Student: The target is a Microbacteriaceae protein annotated as polyketide cyclase / dehydrase and lipid transport, possibly one domain of it: MPTDAPTDDRAALPPRPARHTVLRSFAGHLDAAPDAVFAAIRQRMSDLPGVWVDVAGREIVQQGTWWYRGEYRVMAEPLDEDAEPGAAAGTRVEHEIVNVAQRPHWAGPVIGRRLLAEAPYAFHSLLSEIAAELDPETETEDETDPVD

The starting nanobody is: QVQLVESGGGLVQPGGSLRLSCAASGFTFSDYSMNWVRQPPGKGLEWVSGINANGKVKTYADSVEGRFTIIRDNDKKMVYLQMTSLKTEDTAVYYCAKDANPGSGFIIGAGGLDSEGQGTQVTVSS

Predicted complex (target, then binder):
């Protein structure tokens, strides 16, 4: 169990417990800078218990008291395979939900079934909100053609 | 009323490619995230991929990441799923799904699909 789950990058991420099962794995792609995306994910998780952050590796682990472990990994990637050299990098986000219940292990996915069913929605919404937050051009207060 | 019409399915060998299409009507297409979900034989619905309203955010189940690409064309009100490196495990009926709420993600398992489509069958068989 994490104690005083630090948000400081000095603490090593807790490893997965020996008994674990990956229940969901997702990948997302955003047209935003990786450090900005990572900071936005970290910000949204800053008030949650059991959060561990590796700033240098752009990884976050949230591990609850029983079955839930959520992992985020943020990586740079080219925005477009035809992008010019020096173009702004895009971001790939990987997210895994891991069952870490130790006794009984099978109960994790049963208790977590609603969370698991909603997980694709939650992941997509998270990234969509971050993309909107980071791209001033995605504020659509002007509903007309952007060529004014 | 919302209509979603899927097409482009078929029989393909492992390692092959297909492109699925979804024609949308009856709602302001450019306001909503769109999704692909699939139903393998004898199993429940499985989310495959999502794309936000302006197309700048794409999300994938890990099982299809790197092999499938979701694309939208807001002028034509179309969503596509470009599938490559197909596996027998990809055999399913594929459905296009509209998010229930504008500007947010989609809902699976919590409120069901808001879809009128009949799906398109993809069969990957050696």
């Amino acid at each position: 169990m994490p104690t005083d789950a630090p948000t400081d990058d000095r603490a090593a991420l807790p490893p997965r417990p020996a008994r674990h099962t990956v229940l969901r794995s997702f990948a997302g792609h955003l047209d935003a800078a990786p450090d900005a995306v990572f900071a936005a994910i970290r910000q949204r998780m800053s008030d949650l218990p059991g959060v561990w952050v590796d700033v240098a590796g752009r990884e976050i682990v949230q591990q609850g008291t029983w079955w839930y472990r959520g992992e985020y990994r943020v990586m740079a990637e080219p925005l477009d395979e035809d992008a010019e050299p020096g173009a702004a990098a895009g971001t790939r986000v990987e997210h895994e939900i891991v069952n870490v219940a130790q006794r009984p292990h099978w109960a994790g996915p049963v208790i977590g079934r609603r969370l698991l069913a909603e997980a694709p929605y939650a992941f997509h919404s998270l990234l969509s909100e971050i993309a909107a937050e980071l791209d001033p051009e995605t504020e659509t207060e002007d509903e007309t053609d952007p060529v004014d | 009323q919302v209509q979603l019409v899927e097409s482009g399915g078929g029989l393909v060998q492992p390692g092959g490619s297909l492109r699925l299409s979804c024609a949308a009507s009856g709602f302001t297409f450019s306001d909503y995230s769109m999704n692909w979900v699939r139903q393998p034989p004898g199993k429940g619905l499985e989310w495959v991929s999502g794309i936000n309203a302006n197309g700048k955010v794409k999300t994938y189940a890990d099982s299809v990441e790197g092999r499938f690409t979701i694309i939208r064309d807001n002028d034509k009100k179309m969503v596509y799923l470009q599938m490559t490196s197909l596996k027998t495990e990809d055999t399913a009926v594929y459905y296009c799904a509209k998010d229930a709420n504008p500007g947010s993600g989609f809902i699976i398992g919590a409120g069901g699909l808001d879809s009128e489509g009949q799906g398109t069958q993809v069969t990957v068989s050696s």

How does it sit, numbering each chain sequentially?

Tutor: The structures and binding effects here are plausible, but they are predictions, not measurements. Binder K58, Y60 and D62 pair backbone to backbone with target strand residues H29, A27 and S25. Along the target helix, binder S33 and T59 hydrogen-bond to H124, V57 rests on L127, and F106 and I107 lean on Y121. Binder W47 covers target F26 and P120, while binder K56 and E65 form salt bridges with D135 and R92.

Student: What does the first round's edit, S33R in CDR1, do?

Tutor: It is computed to be unfavorable. Serine hydrogen-bonds to target H124, whereas the arginine variant cannot be placed reliably. The site may be too tight for so long a side chain.

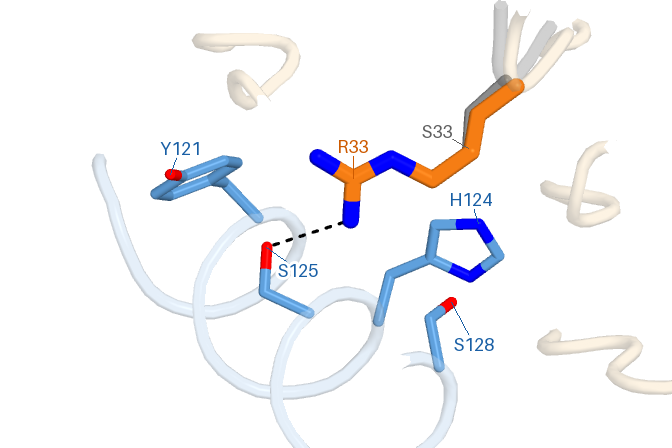
S33R near target Y121, H124 and S125, with the old side chain gray, the new one orange and target residues blue. Here and below, any dashes link polar atoms that lie close in one sampled model; the text goes by what most predictions agree on, which may be fewer bonds.

Student: What about I51T in CDR2 with F106W in CDR3?

Tutor: The pair comes out far behind in the prediction. Binder I51 grazes target H124 and F106 lies against Y121; afterward, the binding arrangement is uncertain. The polar threonine, the larger ring or both could be responsible.

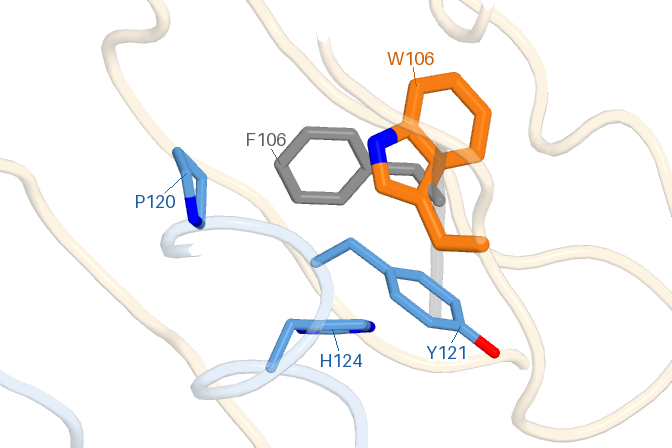
F106W beside target P120, Y121 and H124.

Student: And F106Y alone?

Tutor: That is a predicted loss. Tyrosine only adds a hydroxyl to the ring that meets target Y121, yet no dependable complex emerges. Perhaps that polar group fits poorly there.

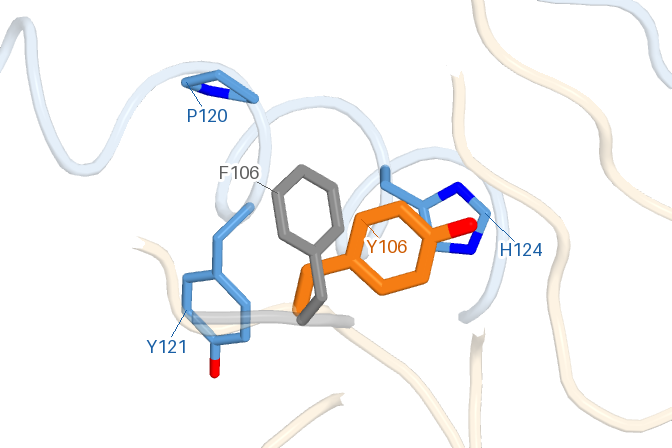
F106Y beside target P120, Y121 and H124.

Student: How does V57T, in CDR2, fare?

Tutor: It is predicted to bind much more weakly. Valine sits against target L127, and threonine's contacts are unresolved. The two have similar shapes, so trading a methyl for a hydroxyl probably spoils a hydrophobic contact.

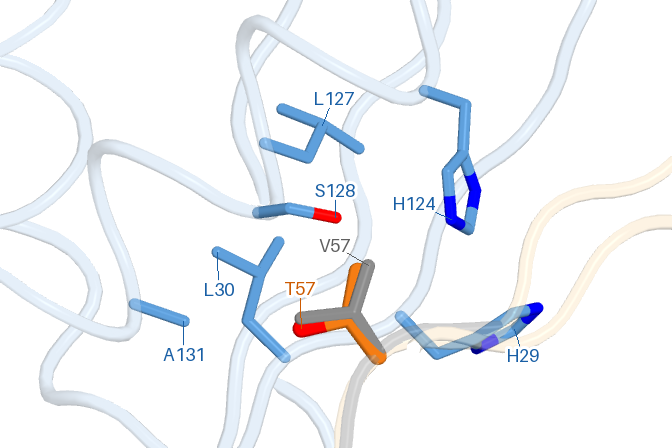
V57T laid onto the earlier pose, near target H124, L127 and S128.

Student: What happens with I51L and T59I together?

Tutor: They bring a large predicted loss. Binder I51 skims target H124, while T59 nestles against F123 and H124 and hydrogen-bonds to the latter. Isoleucine cannot make that side-chain bond, but with paired edits and no trustworthy structure, neither can be singled out.

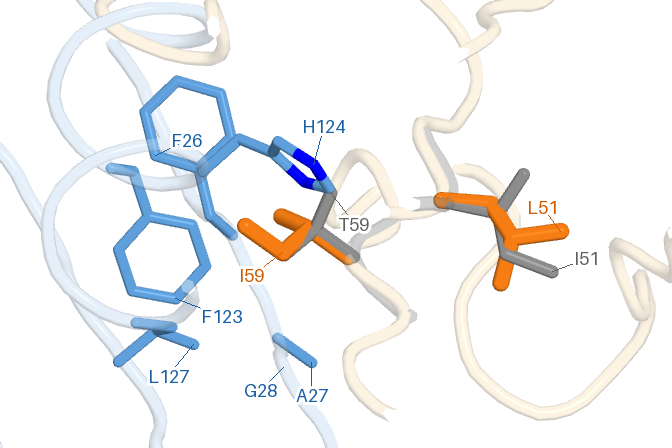
T59I and I51L laid onto the earlier pose, near target F123, H124 and L127.

Student: And A110R, in CDR3?

Tutor: It comes out ahead in the prediction and becomes the running best. Alanine only brushes target E118, and arginine finds no lasting partner, so the contacts do not explain the gain.

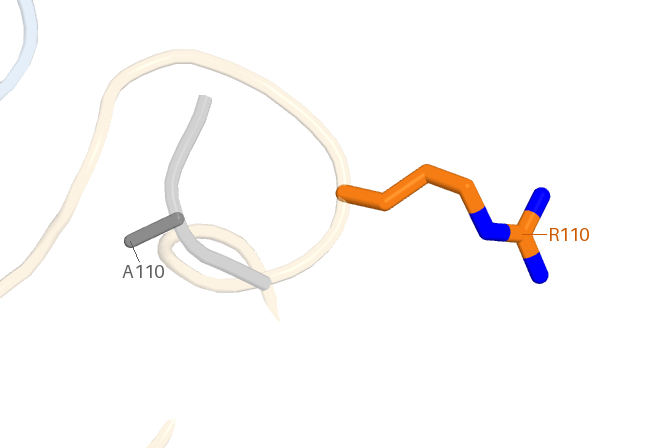
A110R, with the old binder laid onto the new pose and no target residue close enough to draw.

Student: With A110R carried forward, what does V57S do?

Tutor: It is computed to be strongly unfavorable. The variant has no reliable placement. Serine is smaller and more polar than valine, so it likely gives up the packing against target L127.

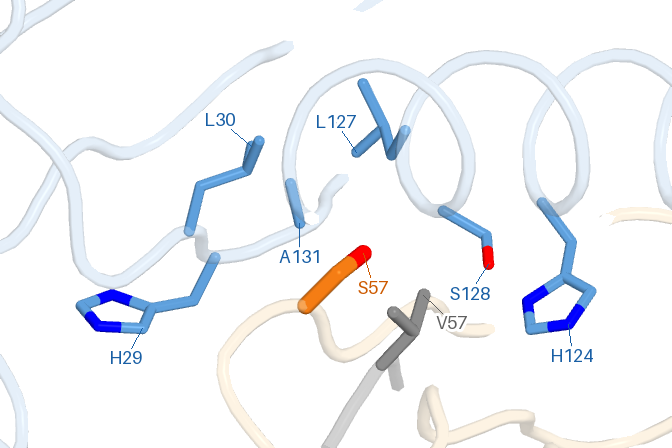
V57S near target H124, L127 and S128.

Student: How about G105R, in CDR3?

Tutor: This predicted gain joins A110R in the running best. Glycine has no persistent contact, whereas R105 makes a hydrogen bond involving backbone with target S125. Binder T59 also gains packing against target G28. Replacing flexible glycine may steady the loop, so charge need not be the reason.

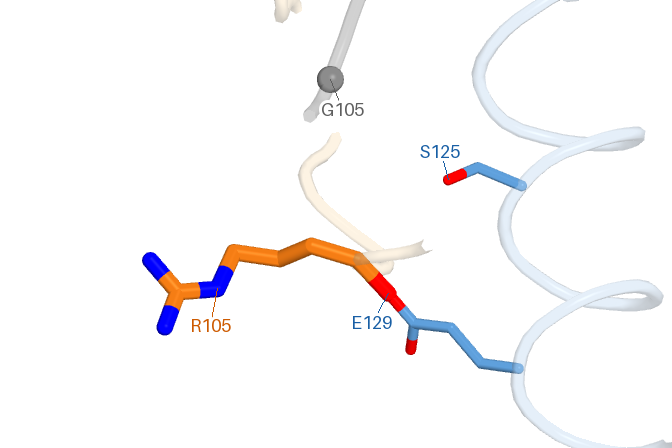
G105R near target S125 and E129, with the old binder laid onto the new pose.

Student: What does I51Q do?

Tutor: It falls far behind the running best in the prediction. Isoleucine's touch on target H124 is marginal, and glutamine's contacts cannot be assigned. I51 may matter mainly as hydrophobic support for the binder's own CDR2.

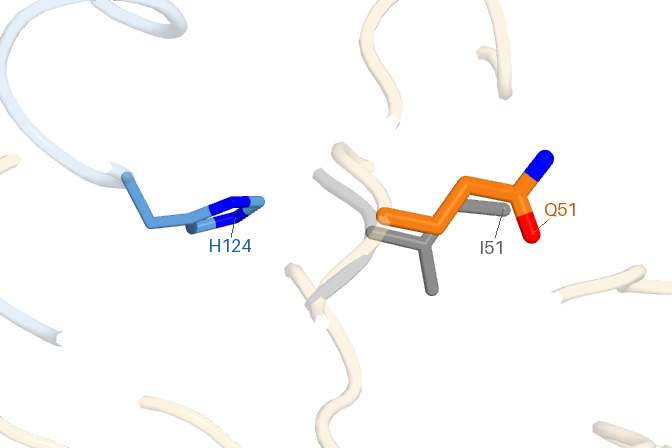
I51Q beside target H124.

Student: And V57Q with G111D, in CDR3?

Tutor: That variant is predicted to bind far more weakly. Beforehand, binder V57 meets target L127 and G111 just reaches E118; afterward, the pose is doubtful. Glutamine may disturb the hydrophobic contact, and aspartate may repel E118, but this round cannot separate them.

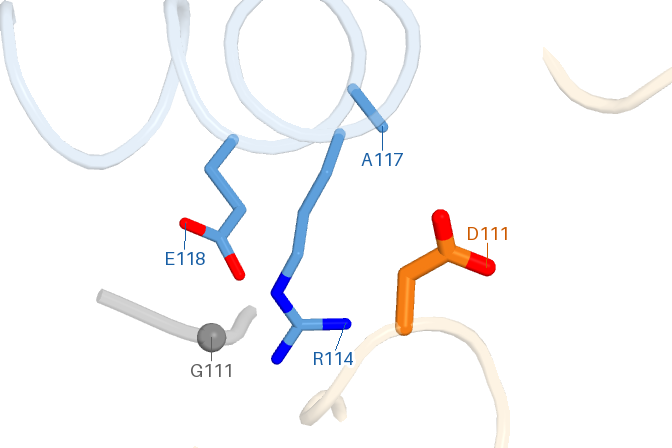
G111D laid onto the earlier pose, near target R114, A117 and E118.

Student: What about K56R in CDR2 with S104N in CDR3?

Tutor: The pair is computed to be favorable, and both enter the running best. Binder K56 by now only skirts target H29, L30, D31 and D135; arginine keeps those light touches except D135. N104 retains serine's packing against target S128 and E129 and adds a backbone-mediated hydrogen bond to S125. That bond may help, though neither edit is tested alone.

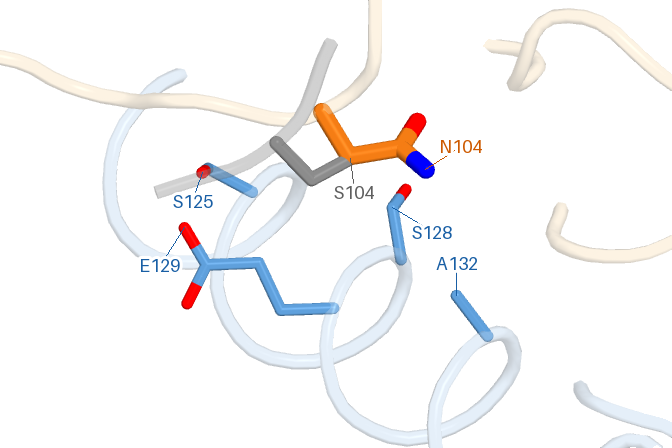
S104N near target S125, S128 and E129.

Student: How does I108V, in CDR3, compare?

Tutor: Predicted binding is essentially unchanged, so the running best keeps I108. Isoleucine scarcely reaches target E118 and valine holds no stable contact, suggesting the extra carbon contributes little.

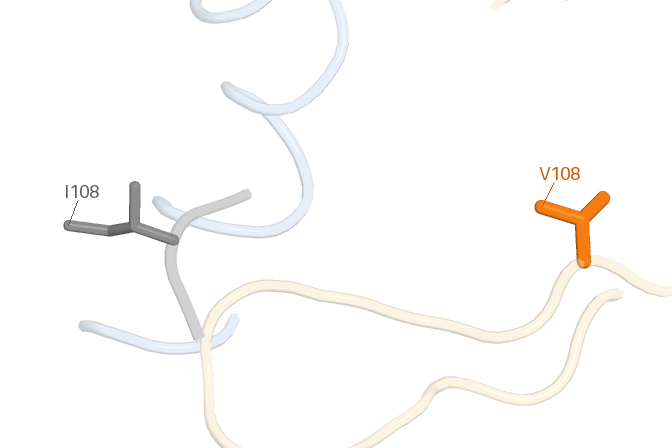
I108V, with the old binder laid onto the new pose and no target residue close enough to draw.

Student: What does S33R do on this background?

Tutor: It gives a large predicted loss. Serine's hydrogen bond to target H124 disappears. Arginine instead presses against H124 and S125 and bonds to S125, while binder N52 gains a backbone hydrogen bond with H124. These additions apparently cannot replace a small, well-placed hydroxyl.

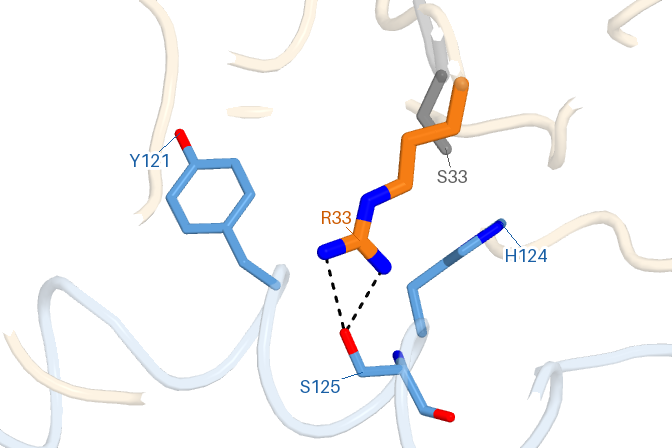
S33R near target Y121, H124 and S125.

Student: And R56Y?

Tutor: It comes out far behind in the prediction. Arginine lightly touches target H29, L30 and D31. Tyrosine lies against D31 and pairs with it backbone to backbone, and binder V57 gains contact with target L30. Those contacts do not explain the loss; removing a positive charge near acidic D31 might.

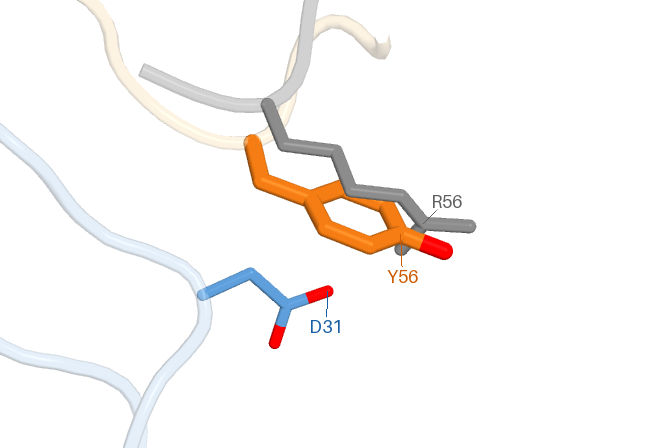
R56Y beside target D31.

Student: What about T59V with G112F, in CDR3?

Tutor: Together they are computed to be highly unfavorable. Valine keeps threonine's packing against target G28, F123 and H124 but loses the hydrogen bond to H124. Binder S33 loses its bond to H124 too, although N52 gains one involving backbone. Binder position 112 engages the target steadily in neither form. The lost bonds are a plausible cause, but phenylalanine could also distort the loop.

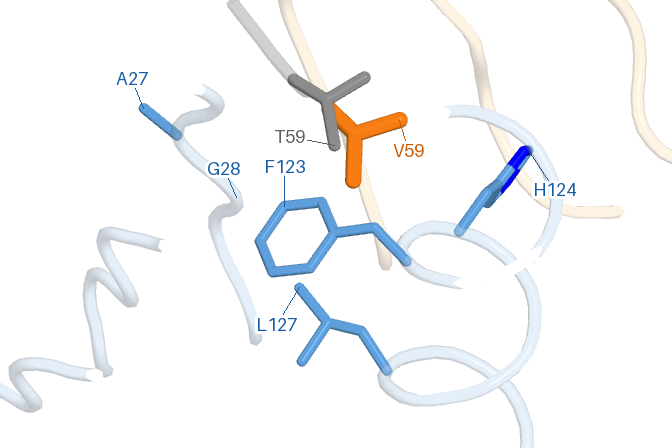
T59V near target G28, F123 and H124.

Student: Which design is best overall?

Tutor: The one carrying K56R, S104N, G105R and A110R, which has a confidently modelled interface and is predicted to bind much more tightly than the start: QVQLVESGGGLVQPGGSLRLSCAASGFTFSDYSMNWVRQPPGKGLEWVSGINANGRVKTYADSVEGRFTIIRDNDKKMVYLQMTSLKTEDTAVYYCAKDANPGNRFIIGRGGLDSEGQGTQVTVSS

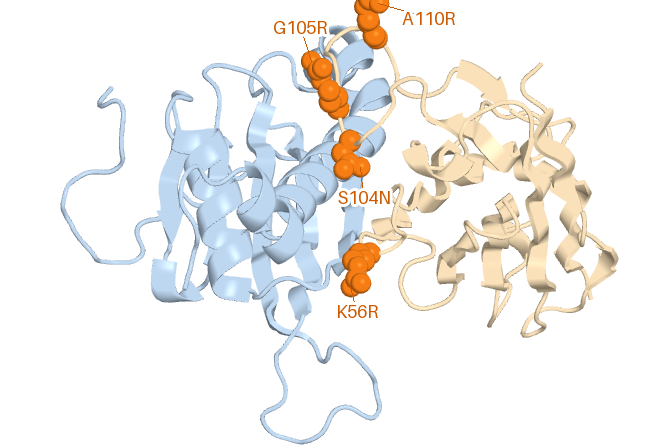
The whole final complex, with the target pale blue, the binder pale orange and side chains that differ from the start as orange spheres.

Student: So what does this target want from a binder?

Tutor: The predictions favor holding its strand and helix together. Binder K58, Y60 and D62 supply backbone pairing, supported by aromatic W47 and by acidic E65 opposite target R92, though no edit tests these.

Along the helix, they favor small hydroxyl side chains at binder 33 and probably 59 for target H124, hydrophobic valine at 57 for L127, and phenylalanine at 106 for Y121, with isoleucine kept at 51. Arginine suits binder 105 and 110, and R56 with N104 is favored as a pair.

They argue against polar replacements at binder 51 or 57, arginine at 33, and tyrosine at 56 or 106. Extra contacts alone do not ensure tighter predicted binding.